Mutational analysis of a nanobody designed against a profilin-1-like protein

The target is a profilin-1-like protein from Hemiscylliidae: MAWMDYVDSLMTANGVGEVAIVGIGCKSIWAATKNGNFCKITCDQISALLGDIKVLQQNGIQLGDKKYTFVTTDCEQNSAANDWKWITISAKGDLKVSAVIHRTETSLILIEAANTDLKGPSLLEILQRTVNYLLANHI

The starting nanobody, numbered sequentially like the target, is: DVQLVESGGGVVQPGGSLRLSCVASGYTSRIFLMGWYRQAPGKEREKVAHIFRGGSTGYADSAKGRFTISRDESKNTVYLQMNSLRPEDTAAYYCRADVLIEGAYYWGQGTLVTVSS

In silico complex, binder last:
């Protein structure tokens, strides 16, 4: 499977700074932007993403060396279930850039803005088009 | 947007070879994947081969060992080398370009391949 081609393609979208694709079953990185932060994501960090959404909302999210604030999700009632399709998050620190995590059947796709000009909803649109393409082509 | 023009089709005897070309123009830097598909009369369009931006390739079972997809990046051109052609390969052959960030794909007009004695 040529997952690095997917990462490279997503990086061509204006304002995207980093991309990663991680496996849900194996809890490991399938591909990520080189020399960035997402290539440092650990198995424990992936496990936390797949866990109780209330923990993510209360405690935030660690990806690689960076911490993020939970912002929104597709789950309307903020349930304890981990059945969300996507979440939007914001990096903590000096630059509060947006990032989005979207599920596929077997993976998570993570994308982060290069700067604060590209906001969560726009990042989500890019990922939703990508996920819809994967579904339409049985990937 | 992306525009695709196929060429290289024709009439050939069984056992012969043909090389198809597909020239891409427009916003080609966003192309994620290019592929060749074919459609015989009365049948559904089916994938034959594909090539990713990074060079990885894949083939349908009917094409493995006989067909080779390749790319010349300097010319924005993808080729399908078809060897050991059979009457069953008779079809209109279509080039397709997929753009992942748009969730979209584009088709060429097709080129006809006829394998007949």

All structures and binding effects are computed predictions that experiments would have to confirm.

The first step combines the binder mutations F32->H and L100->N, and is predicted to be highly unfavorable for binding. In the starting design, F32 in CDR1 lies against target D5, Y6, S9 and Y133, while L100 in CDR3 contacts target Y6, S9, T130 and Y133. The variant has no reliable bound structure, plausibly because two hydrophobic side chains sharing one helical patch both become polar. The starting design remains the parent sequence, the best design so far and the basis for the next step.

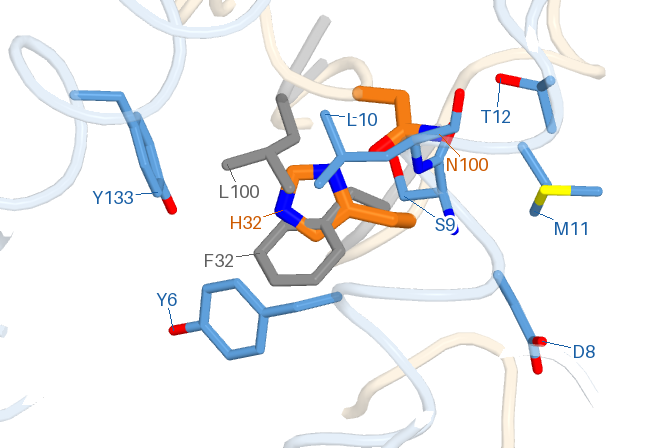
Binder F32->H and L100->N overlaid on the parent pose near target Y6, S9 and Y133, with old side chains gray, new ones orange and target residues blue. Dashes in these pictures mark polar contacts in a single prediction; only those that persist from model to model count as bonds in the text.

For the variant with R96->H and L100->I, binding is expected to be much weaker than that of the parent sequence. Binder R96 hydrogen-bonds to target N137, which the shorter histidine may not reach, and isoleucine branches closer to the backbone than leucine. Either change could explain why the complex is no longer modelled with confidence. Neither is kept.

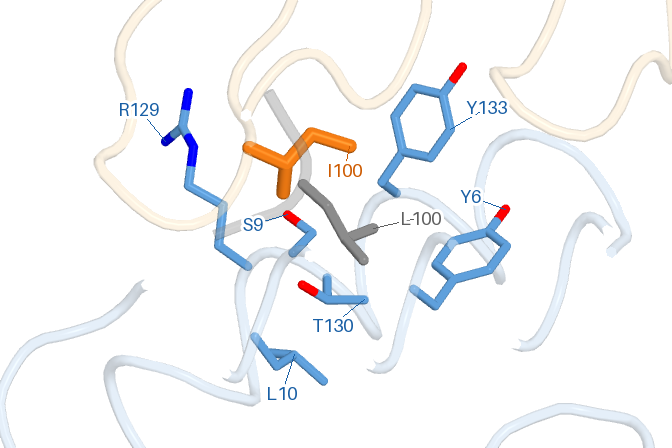
Binder L100->I near target Y6, S9, T130 and Y133.

The binder with A104->V and Y105->F is a stronger predicted hit than the parent sequence. Neither original CDR3 residue contacts the target consistently; V104 still does not, and F105 only grazes target N137. Elsewhere, binder F52 gains contact with target Y6 and binder E102 forms a salt bridge with target R129, while binder G54 loses its backbone hydrogen bond to target D5. The benefit may therefore be indirect, through the positioning of the loop. Both mutations are carried forward.

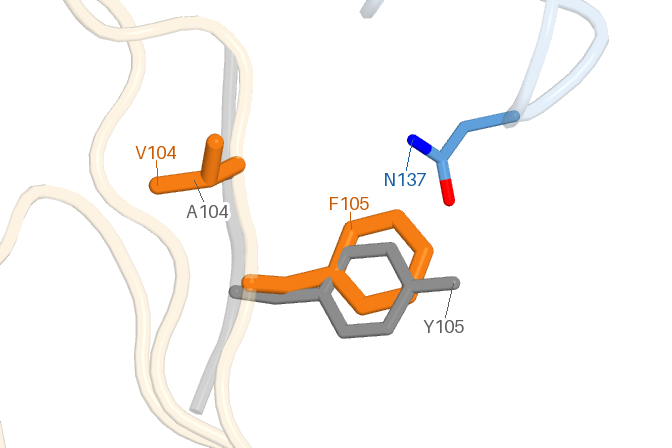
Binder A104->V and Y105->F with target N137.

Swapping in V99->I yields a stronger predicted binder. This CDR3 position makes no persistent target contact with either side chain, so the extra bulk may act by adjusting the surrounding loops. Binder F52 and I101 gain contacts with target I139 and T12, respectively, and binder G54 recovers its bond to target D5. The links from binder R96 to target N137 and from binder E102 to target R129 are lost, suggesting that neither is essential. I99 joins the parent sequence.

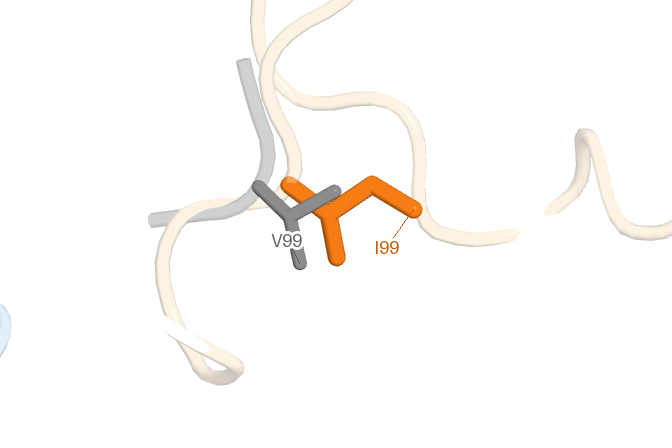
Binder V99->I, with no target residue near enough to be drawn.

L100->Y is predicted to be strongly unfavorable for binding. The leucine sits among target Y6, S9, T130 and Y133, whereas the tyrosine variant cannot be placed reliably on the target. Because the mutation is made alone, it shows that position 100 is sensitive, probably because a large ring with a polar hydroxyl fits this site poorly. Leucine is retained.

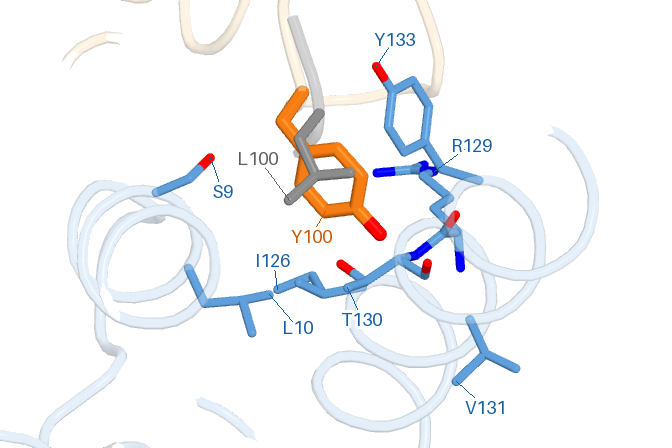
Binder L100->Y overlaid on the parent pose near target S9, L10, T130 and Y133.

With R30->S and G54->T, binding is expected to be stronger than that of the parent sequence. In CDR1, the hydrogen bond from R30 to the backbone of target T12 gives way to S30 resting against that residue. In CDR2, T54 hydrogen-bonds to target D5, as the glycine backbone did, and adds contact with target D8. Neighboring binder R53 now forms a salt bridge with target D8 and touches target T12, and binder R96 regains target N137. These gains appear to outweigh the lost contacts of binder F52 with target I139 and binder I101 with target T12. Both mutations are adopted, although their separate contributions are unknown.

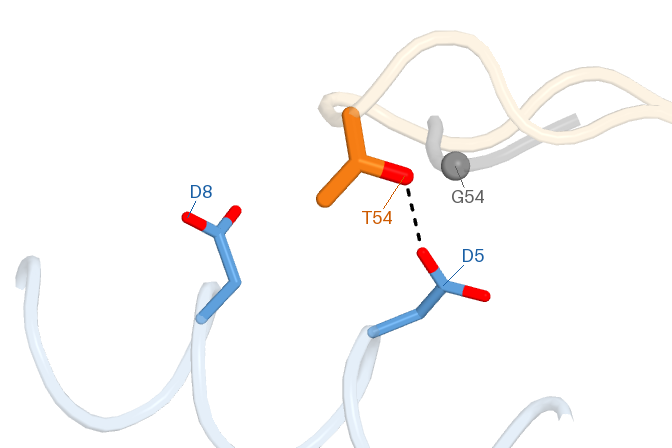
Binder G54->T beside target D5 and D8.

The binder carrying L33->D and F105->Y is a far weaker predicted hit. In the current parent sequence, L33 in CDR1 brushes target Y133 and binder F105 now rests against it. The variant has no dependable binding mode and is discarded. Earlier designs accommodate Y105, which casts suspicion on the new charge at position 33, but this step does not isolate it.

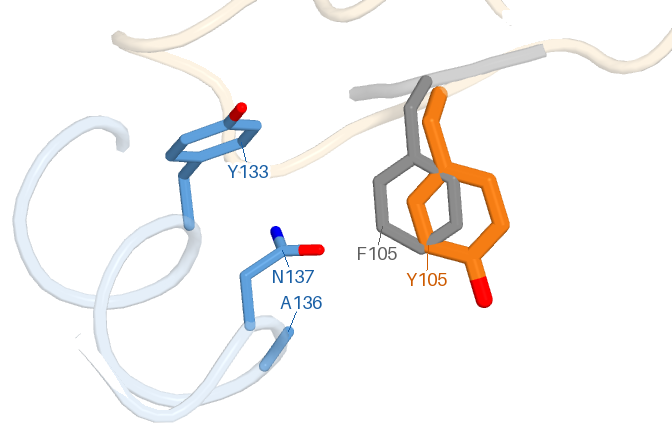
Binder F105->Y overlaid on the parent pose near target Y133, A136 and N137.

Introducing D98->F and I101->L leaves a much weaker predicted binder. Binder D98 both touches and hydrogen-bonds to target Y133, and binder I101 covers target L10 and A13. A phenylalanine side chain cannot make that hydrogen bond, and leucine changes the shape of the hydrophobic contact. Either may account for the uncertain placement of the variant, which is dropped.

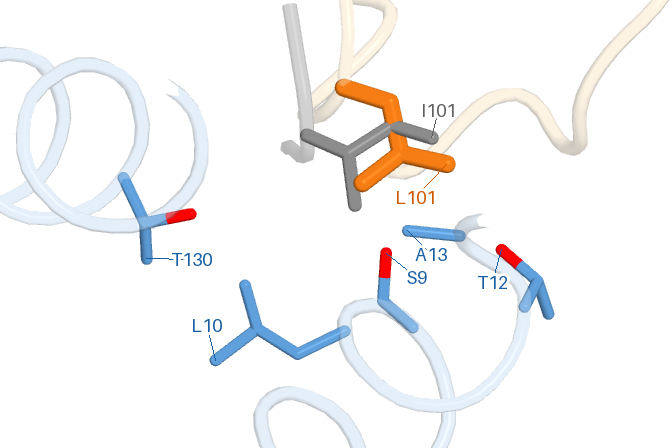
Binder I101->L near target L10, T12 and A13.

The pair F32->V and F105->I is computed to be very unfavorable for binding. Both binder rings contact target Y133, and F32 also spans target D5, Y6 and S9. No convincing complex emerges with the smaller, branched replacements, suggesting that hydrophobicity alone is insufficient at one or both positions. The phenylalanines stay.

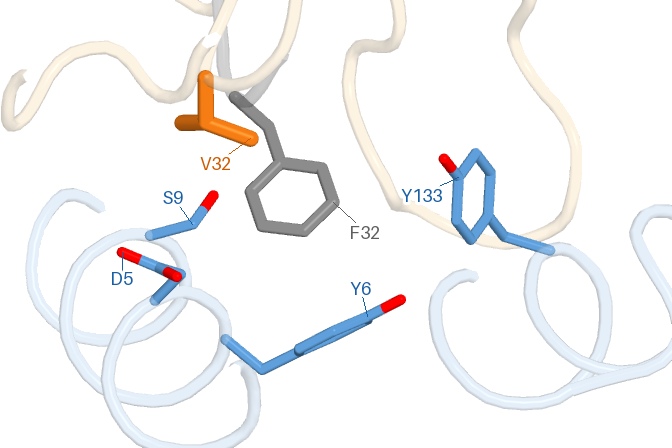
Binder F32->V overlaid on the parent pose near target D5, Y6, S9 and Y133.

For the L33->E and T54->R variant, expected binding is far weaker than that of the parent sequence. Binder E33 replaces a marginal contact with a hydrogen bond to target Y133. Binder R54 lies along target M4, D5 and D8, with a backbone hydrogen bond to D5 and a salt bridge to D8. However, binder R53 loses its own bridge to target D8, and binder S30 and R53 both leave target T12. The new arginine may merely displace its neighbor, and the glutamate may be costly to desolvate. The pair is not kept.

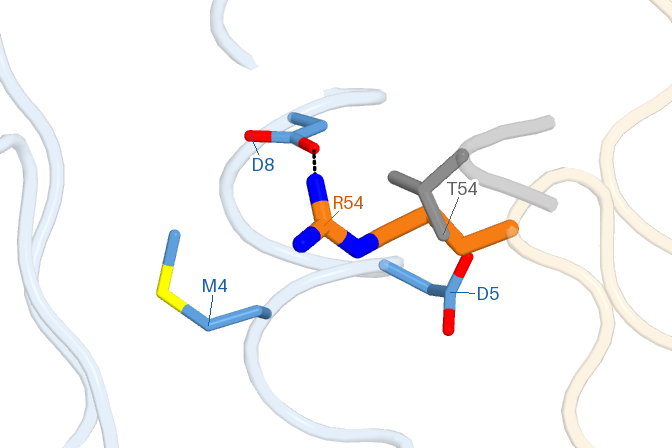
Binder T54->R beside target M4, D5 and D8.

The binder with L100->V and F105->P is a much weaker hit by prediction. Binder L100 by now reaches target L10 as well as Y6, S9, T130 and Y133, and valine may be too short to fill this site. Proline removes the binder's F105 ring from target Y133 and constrains the backbone. The bound arrangement becomes unreliable, and the parent sequence stands.

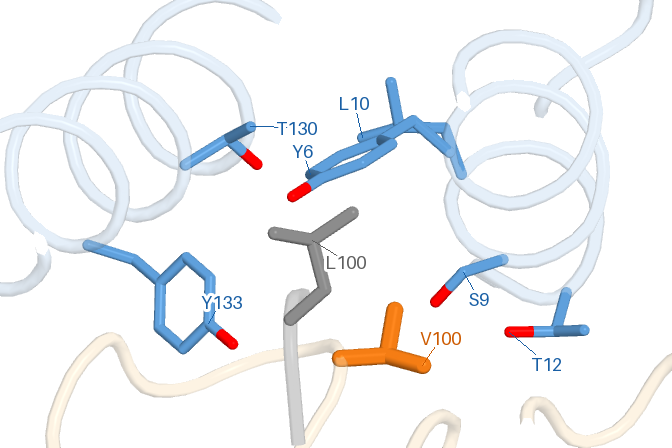
Binder L100->V overlaid on the parent pose near target Y6, S9, L10, T130 and Y133.

Swapping in I101->R and G103->R gives a far weaker predicted binder. Binder I101 meets nonpolar target L10 and A13, while binder G103 skims target R129 and Y133. Two long, positive side chains could crowd this surface or repel target R129, although there is no trustworthy model of the variant complex to show this. Both mutations are rejected.

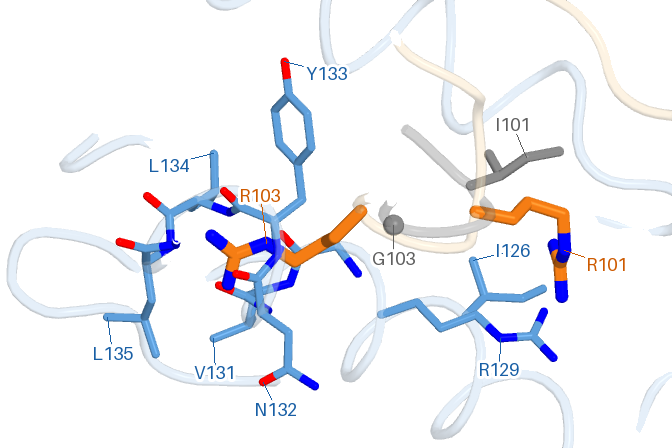
Binder I101->R and G103->R overlaid on the parent pose near target R129, T130 and Y133.

L100->K together with E102->D is predicted to be highly unfavorable for binding. Lysine brings a charge to the leucine's site between target Y6, L10 and Y133, and aspartate shortens a binder side chain that only just reaches target R129. The variant finds no well-defined position on the target and is set aside.

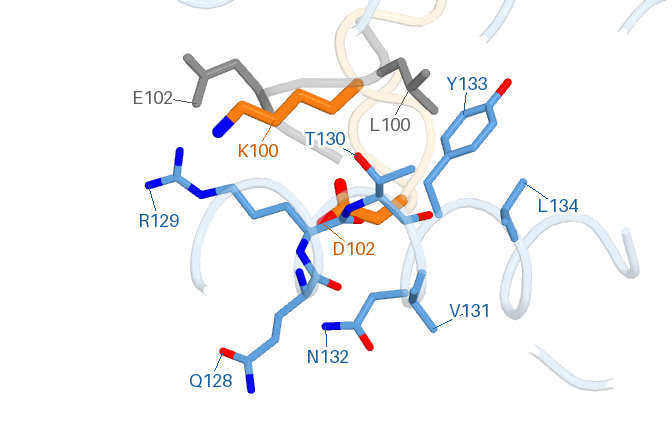
Binder L100->K and E102->D overlaid on the parent pose near target R129, T130 and Y133.

With I101->V and F105->D, binding is expected to fall far below that of the parent sequence. Binder V101 preserves the contacts with target L10 and A13, but D105 gives up the phenylalanine's contact with target Y133 and finds no stable replacement. Lost aromatic packing is a plausible cause, though the smaller valine may also contribute. Neither mutation is carried forward.

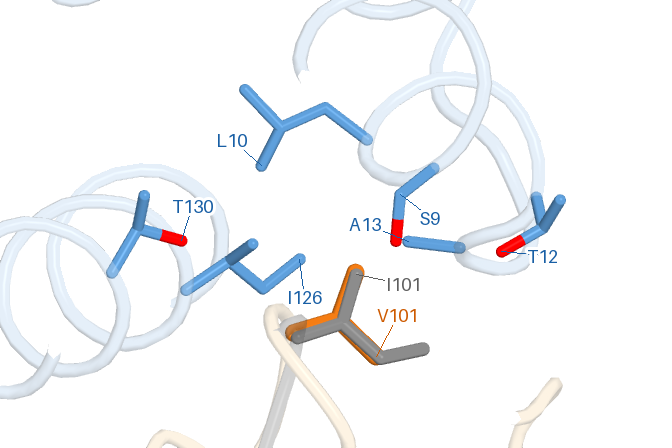
Binder I101->V near target L10, A13 and T130.

The binder with S30->H and L33->I is a far weaker predicted hit than the parent sequence, which is retained. Binder S30 rests on target T12 and binder L33 makes slight contact with target Y133, whereas the variant cannot be positioned with confidence. These modest contacts do not explain so large an effect.

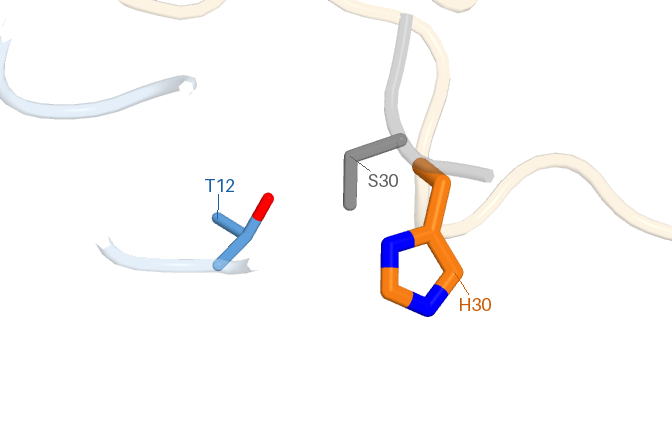
Binder S30->H beside target T12.

The best design overall carries R30->S, G54->T, V99->I, A104->V and Y105->F. Its interface is confidently modelled, and it is predicted to bind far better than the starting nanobody.

Its sequence is: DVQLVESGGGVVQPGGSLRLSCVASGYTSSIFLMGWYRQAPGKEREKVAHIFRTGSTGYADSAKGRFTISRDESKNTVYLQMNSLRPEDTAAYYCRADILIEGVFYWGQGTLVTVSS

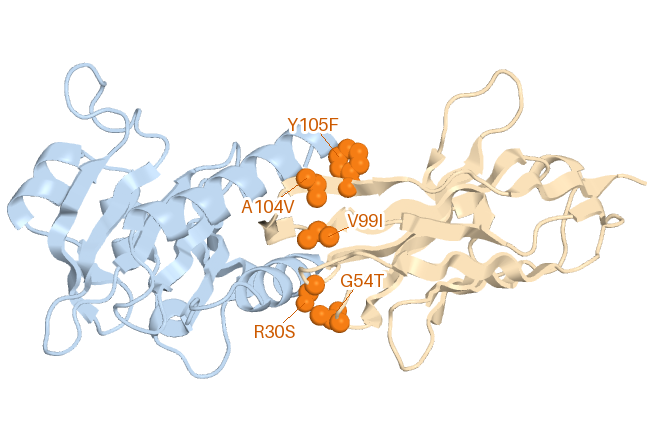
The final complex, with the target pale blue, the binder pale orange and the side chains that differ from the start shown as orange spheres.

The predictions favor a binder that covers the target's helical surface around Y6, S9, L10 and Y133 with hydrophobic side chains of specific shape: phenylalanine at binder positions 32 and 105, leucine at 100 and isoleucine at 101. Polar contacts surround this patch, pairing binder D98 with target Y133, binder R96 with target N137, binder T54 with target D5 and binder R53 with target D8. Small hydroxyl-bearing residues at binder positions 30 and 54 are favored as a pair, and I99 helps without steady target contact.

The predictions argue most consistently against replacing binder L100. They also disfavor variants that remove the rings at binder positions 32 or 105, or add charge at 33, 54, 101 or 103, although that evidence comes from paired mutations.